Side-chain replacements in a minibinder against a MazG domain protein

The target is a Flavobacteriales protein containing a putative catalytic core domain of the NTP pyrophosphohydrolase MazG.

Target sequence: MSDSIKTLTIAVEELEKNYEALDMDNKSSVKSFEEVVLELLARLKRHQDKPGNEELEDDLEDLIYRVILVLGQLDLLEI

The site is mostly helical, a nonpolar surface bordered by largely acidic residues. The binder has 73 residues and meets it with three helices.

Starting design: SKRREELVLQIMKRNEKFWRKKFREFVETLDALGLGDEANHELTRKLVREMIQNIVENADEPTAELVEELRAN

All structures and outcomes here are computed predictions, untested by experiment. Each variant is built from and compared with the incumbent, the best design so far. Residues belong to the binder unless marked as the target's.

1. What does Ile52Thr do, where the helix 2 isoleucine rests against target Gly72 and Leu76? Result: The predicted effect is strongly positive, and this variant becomes the incumbent. Threonine still touches target Leu76 and hydrogen-bonds to target Asp75, which also gains a salt bridge from Arg49. Smaller size, added polarity or both may suit this spot.

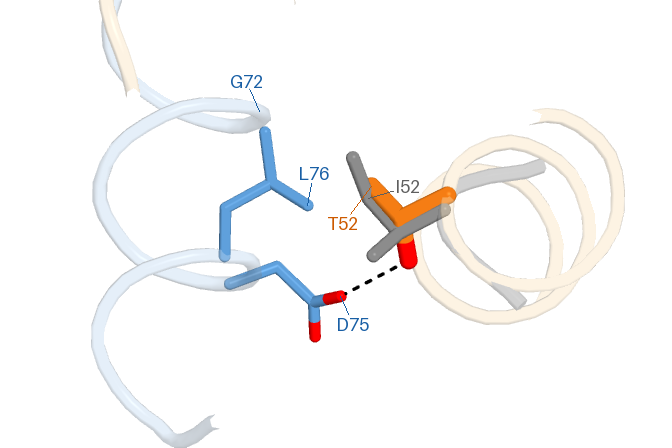
Ile52Thr, with the old side chain gray, the new one orange, and target Gly72, Asp75 and Leu76 blue. The close-ups each come from a single predicted structure, whose polar contacts are dashed; the discussion ignores those that don't recur across predictions.

2. In helix 1, Glu16 touches target Tyr65, and Trp19 covers target Ile68 and Gly72. How does Glu16Trp/Trp19Leu fare? Result: The predicted effect is negative. Trp16 keeps the tyrosine contact, but Leu19 finds no steady partner. Leucine is probably too short to substitute for the ring, though either replacement could be responsible.

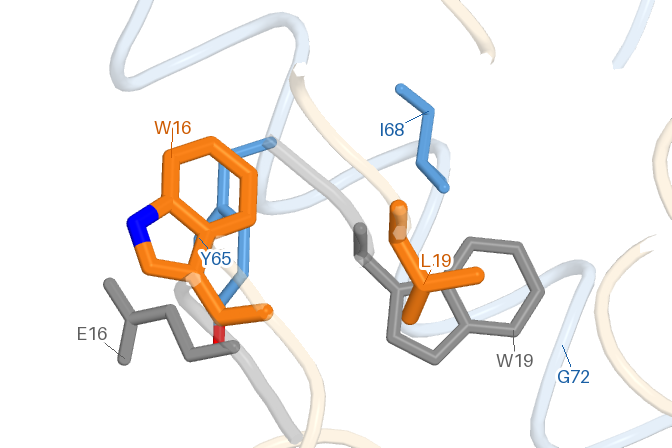
Glu16Trp/Trp19Leu beside target Tyr65, Ile68 and Gly72.

3. Arg4 in helix 1 hydrogen-bonds to the backbone of target Leu77 and Ile79, and Leu70 in helix 3 touches that isoleucine. What follows from Arg4Ile/Leu70Phe? Result: A strongly negative effect is predicted, with no reliable placement of the binder. Isoleucine cannot make arginine's side-chain hydrogen bonds, and phenylalanine may crowd the target's C-terminus, but both explanations are conjecture.

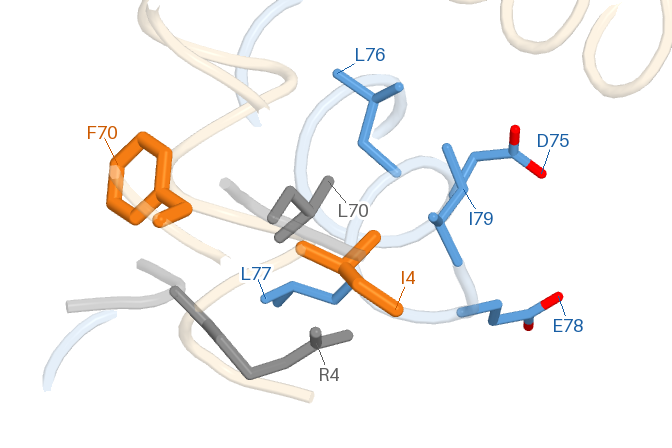
Arg4Ile/Leu70Phe laid onto the incumbent's pose, near target Leu77 and Ile79.

4. Phe23 in helix 1 contacts target Leu41, Ile64 and Ile68, while Arg49 in helix 2 forms salt bridges with target Asp75 and Glu78. What about Phe23Ser/Arg49His? Result: The predicted effect is positive, and both replacements carry forward. Ser23 touches only target Ile68, and His49 hydrogen-bonds to target Asp75. Trp19 gains target Tyr65 and Leu69, so removing bulk may let helix 1 settle differently.

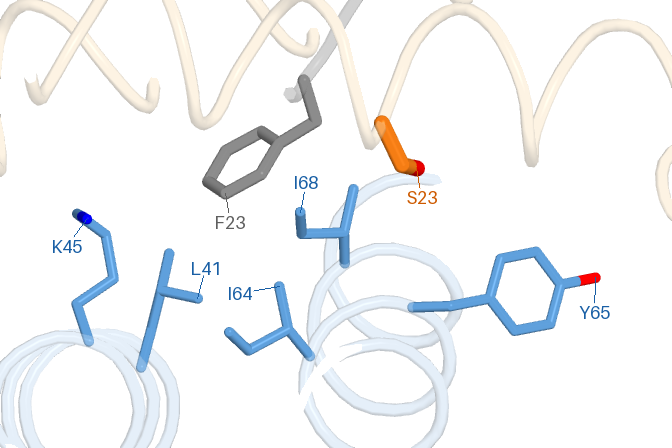
Phe23Ser among target Leu41, Ile64 and Ile68.

5. Glu16 now only grazes target Tyr65, while His49 bonds to target Asp75. How does Glu16Pro/His49Ser compare? Result: The pair has a strongly negative predicted effect. Both new residues merely brush those partners, and Trp19 loses target Tyr65 and Ile68. Proline may distort helix 1, and serine may be too short to hold the aspartate.

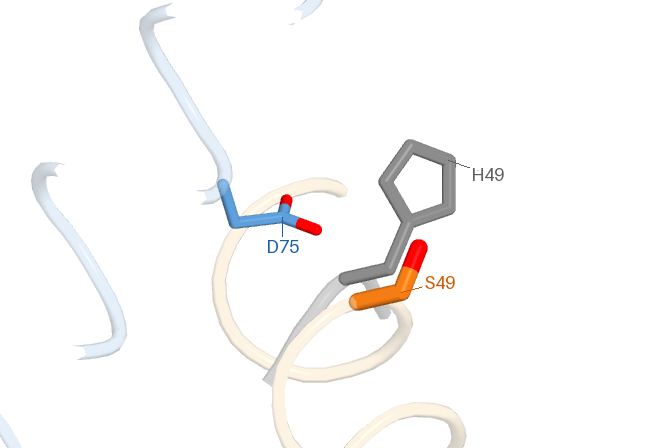
His49Ser opposite target Asp75.

6. Ser23 meets target Ile68, and Val48 in helix 2 meets target Leu71. What does Ser23Ala/Val48Lys bring? Result: The predicted effect is strongly negative. Both contacts persist and Lys48 adds salt bridges to target Glu34 and Asp75, yet Trp19, His49 and Thr52 each lose some packing. The long lysine may disturb its neighbors, although alanine's share is unknown.

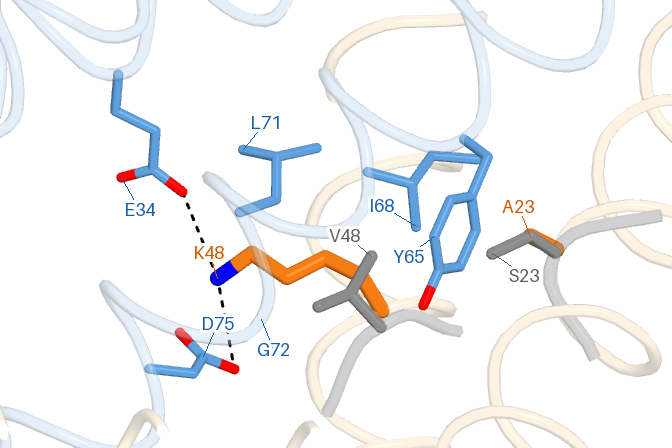
Ser23Ala/Val48Lys with target Glu34, Ile68, Leu71 and Asp75.

7. Along helix 1, Leu9 hardly reaches target Gln73, and Phe26 lies against target Leu41 and Ile68. Where does Leu9Arg/Phe26Leu lead? Result: With a positive predicted effect, it becomes the incumbent. Arg9 forms a salt bridge with target Glu20, while Leu26 only skims target Ile68. The charge pair, the reduced bulk or both could account for the gain.

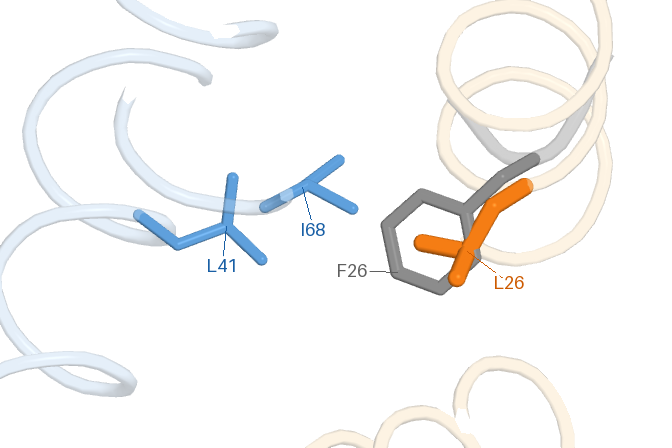
Phe26Leu near target Leu41 and Ile68.

8. Trp19 spans target Tyr65, Ile68, Leu69 and Gly72, and His41 in helix 2 touches target Leu38. What happens with Trp19Phe/His41Lys? Result: The predicted effect is neutral, so the incumbent stays. Phe19 retains all but the glycine, suggesting that a smaller ring suffices. Lys41 forms salt bridges with target Glu35 and Glu39.

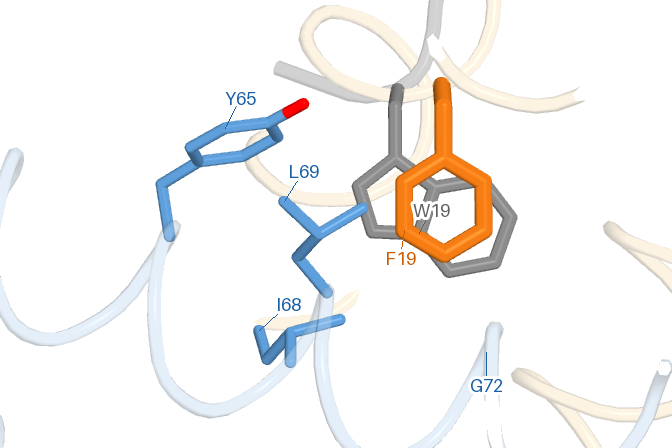
Trp19Phe against target Tyr65, Ile68, Leu69 and Gly72.

9. His49 hydrogen-bonds to target Asp75. What if His49Arg restores the starting residue? Result: The prediction is essentially unchanged. Arginine pairs with target Asp75 and Glu78, and either side chain seems an adequate partner for the aspartate. This points toward Phe23Ser as the source of the gain in variant 4, though the background now differs.

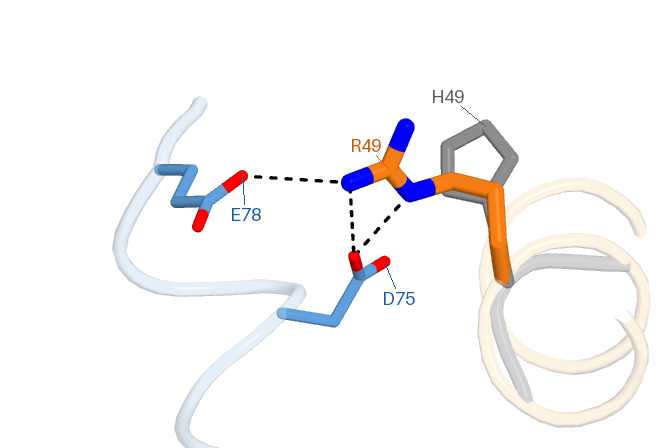
His49Arg facing target Asp75 and Glu78.

10. What does His41Lys do alone, where histidine leans on target Leu38? Result: Its predicted effect is neutral. Lysine keeps that contact and again bridges to target Glu35 and Glu39. Binder Glu38 now lies near target Glu35, however, and repulsion between them may offset the attraction.

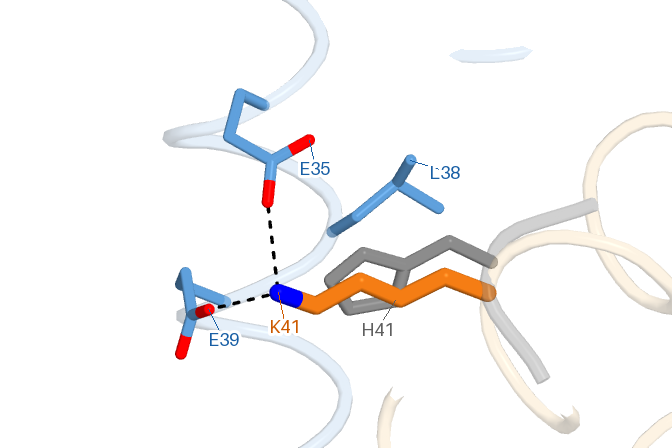
His41Lys beside target Glu35, Leu38 and Glu39.

11. Val8 in helix 1 nestles among target Gln73, Leu76 and Leu77, while Met51 in helix 2 grazes target Ile68. How does Val8Ile/Met51Gln fare? Result: Little change is predicted. Ile8 keeps the same partners, Gln51 has no steady one, and Arg9 loses its salt bridge. Position 8 apparently has room for a slightly larger branched residue.

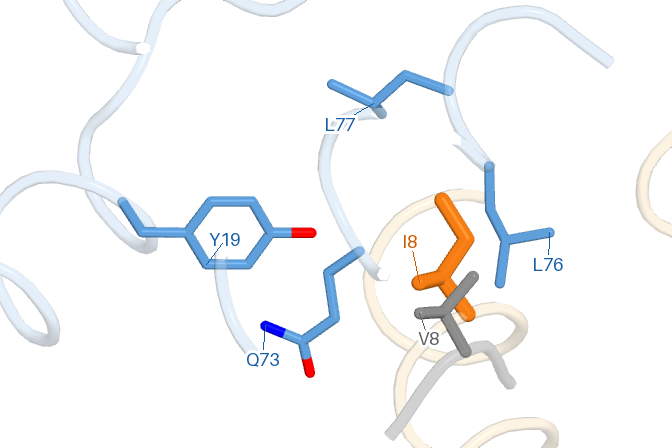
Val8Ile among target Gln73, Leu76 and Leu77.

12. Ile11 in helix 1 sits against target Leu76. What comes of Ile11His? Result: The predicted effect of this single replacement is strongly negative. Histidine scarcely reaches the leucine, Met12 loses it, and Trp19 loses target Tyr65 and Ile68. A polar ring probably fits this nonpolar spot poorly, unsettling contacts farther along the helix.

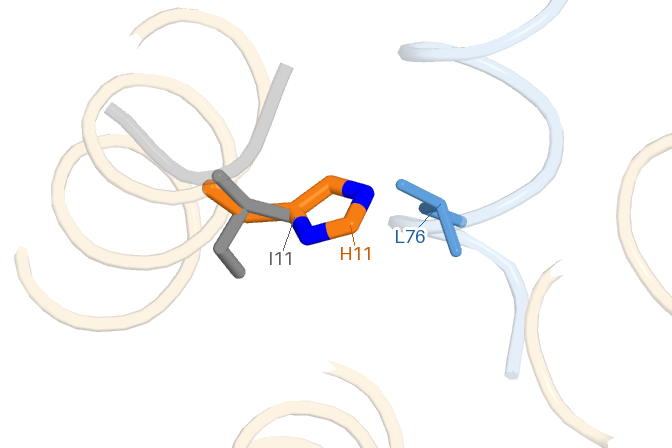
Ile11His next to target Leu76.

13. Met12 in helix 1 touches target Leu69 and Leu76, and Trp19 covers the patch around target Ile68. What about Met12Leu/Trp19Phe? Result: The predicted effect is neutral. Leu12 adds target Gly72 and Gln73, while Phe19 gives up that glycine. Both preserve nonpolar character, which likely explains the tolerance.

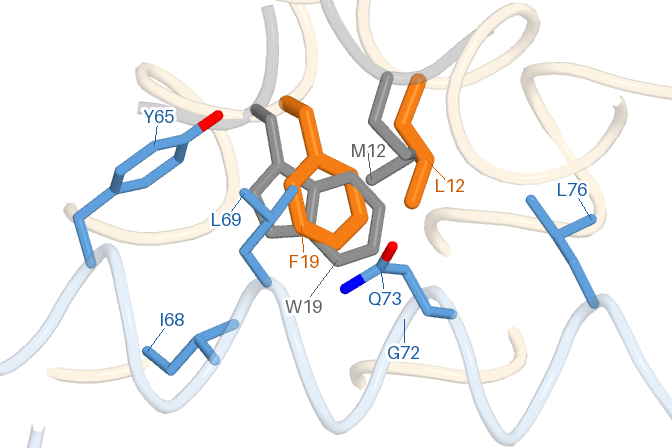
Met12Leu/Trp19Phe with target Ile68, Leu69, Gly72, Gln73 and Leu76.

14. Thr44 in helix 2 contacts target Leu38. What does Thr44Ile change? Result: A neutral effect is predicted. Isoleucine reaches target Leu41 as well, and the contacts do not explain why this extra nonpolar packing brings no gain.

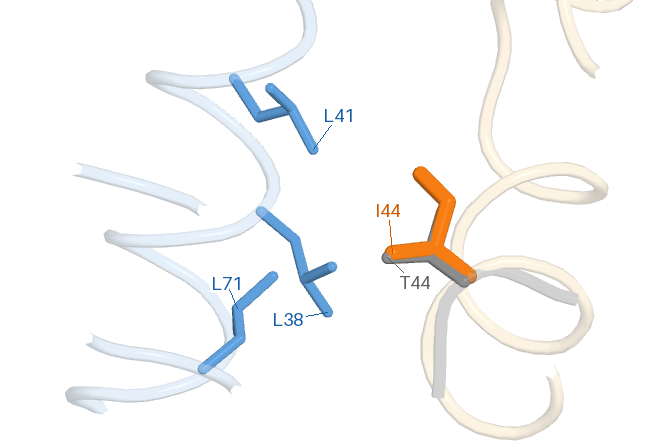
Thr44Ile near target Leu38, Leu41 and Leu71.

15. In helix 2, Arg45 pairs with target Glu34 and touches target Leu38, while Thr52 hydrogen-bonds to target Asp75. How does Arg45His/Thr52Val compare? Result: The predicted effect is neutral. His45 makes no steady contact, and Val52 keeps threonine's packing without the hydrogen bond. Since these two side chains are similar in shape, size may matter more than polarity at position 52.

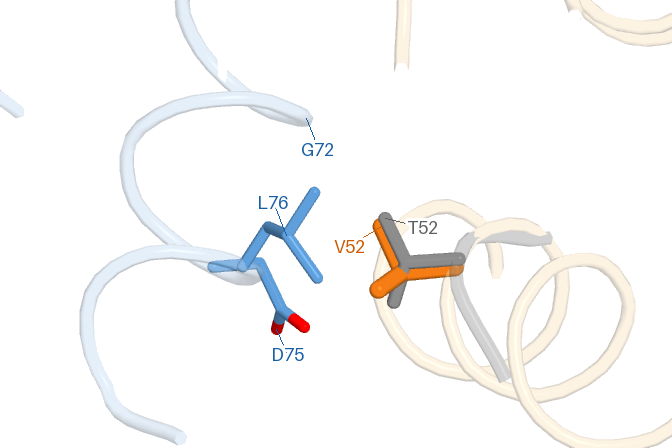
Thr52Val against target Gly72, Asp75 and Leu76.

16. Glu5 in helix 1 lies near the like-charged target Glu20. What follows from Glu5Arg? Result: Reversing the charge has a neutral predicted effect. Arg5 hydrogen-bonds to the backbone of target Tyr19 and Leu22 and touches target Leu77. The cost of ordering a flexible side chain may cancel these gains.

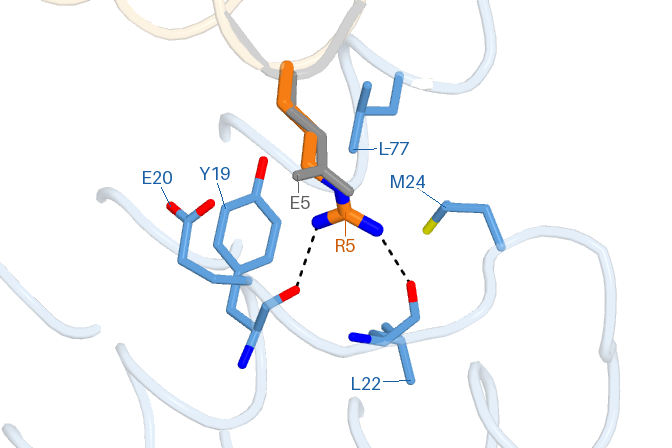
Glu5Arg beside target Tyr19, Glu20, Leu22 and Leu77.

The best design overall is variant 7, carrying Leu9Arg/Phe23Ser/Phe26Leu/Arg49His/Ile52Thr. Its interface is confidently modelled, and the combined predicted effect relative to the start is strongly positive.

Final design: SKRREELVRQIMKRNEKFWRKKSRELVETLDALGLGDEANHELTRKLVHEMTQNIVENADEPTAELVEELRAN

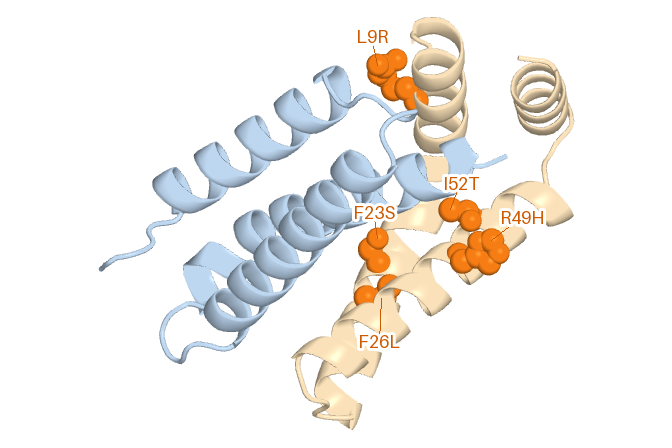
The final complex, with the target pale blue, the binder pale orange and side chains that differ from the start as orange spheres.

What does this target want from a binder? The predictions favor a nonpolar face on helix 1, laid along the target helix from Tyr65 to Leu77: valine or isoleucine at position 8, isoleucine at 11, methionine or leucine at 12, and an aromatic ring at 19. On helix 2 they favor valine at 48, histidine or arginine at 49 to engage target Asp75, and compact threonine or valine at 52. Smaller residues at 23 and 26 and arginine at 9 are also favored, although each arrives as part of a pair.

The predictions argue against histidine at 11 and isoleucine at 52. On the weaker evidence of paired replacements, they also discourage proline within helix 1, leucine at 19, lysine at 48, and replacing Arg4 and Leu70, which hold the target's C-terminus. Extra salt bridges or hydrogen bonds from positions 5 and 41 bring no predicted gain, so fit at the center appears to matter more than added contacts at the rim.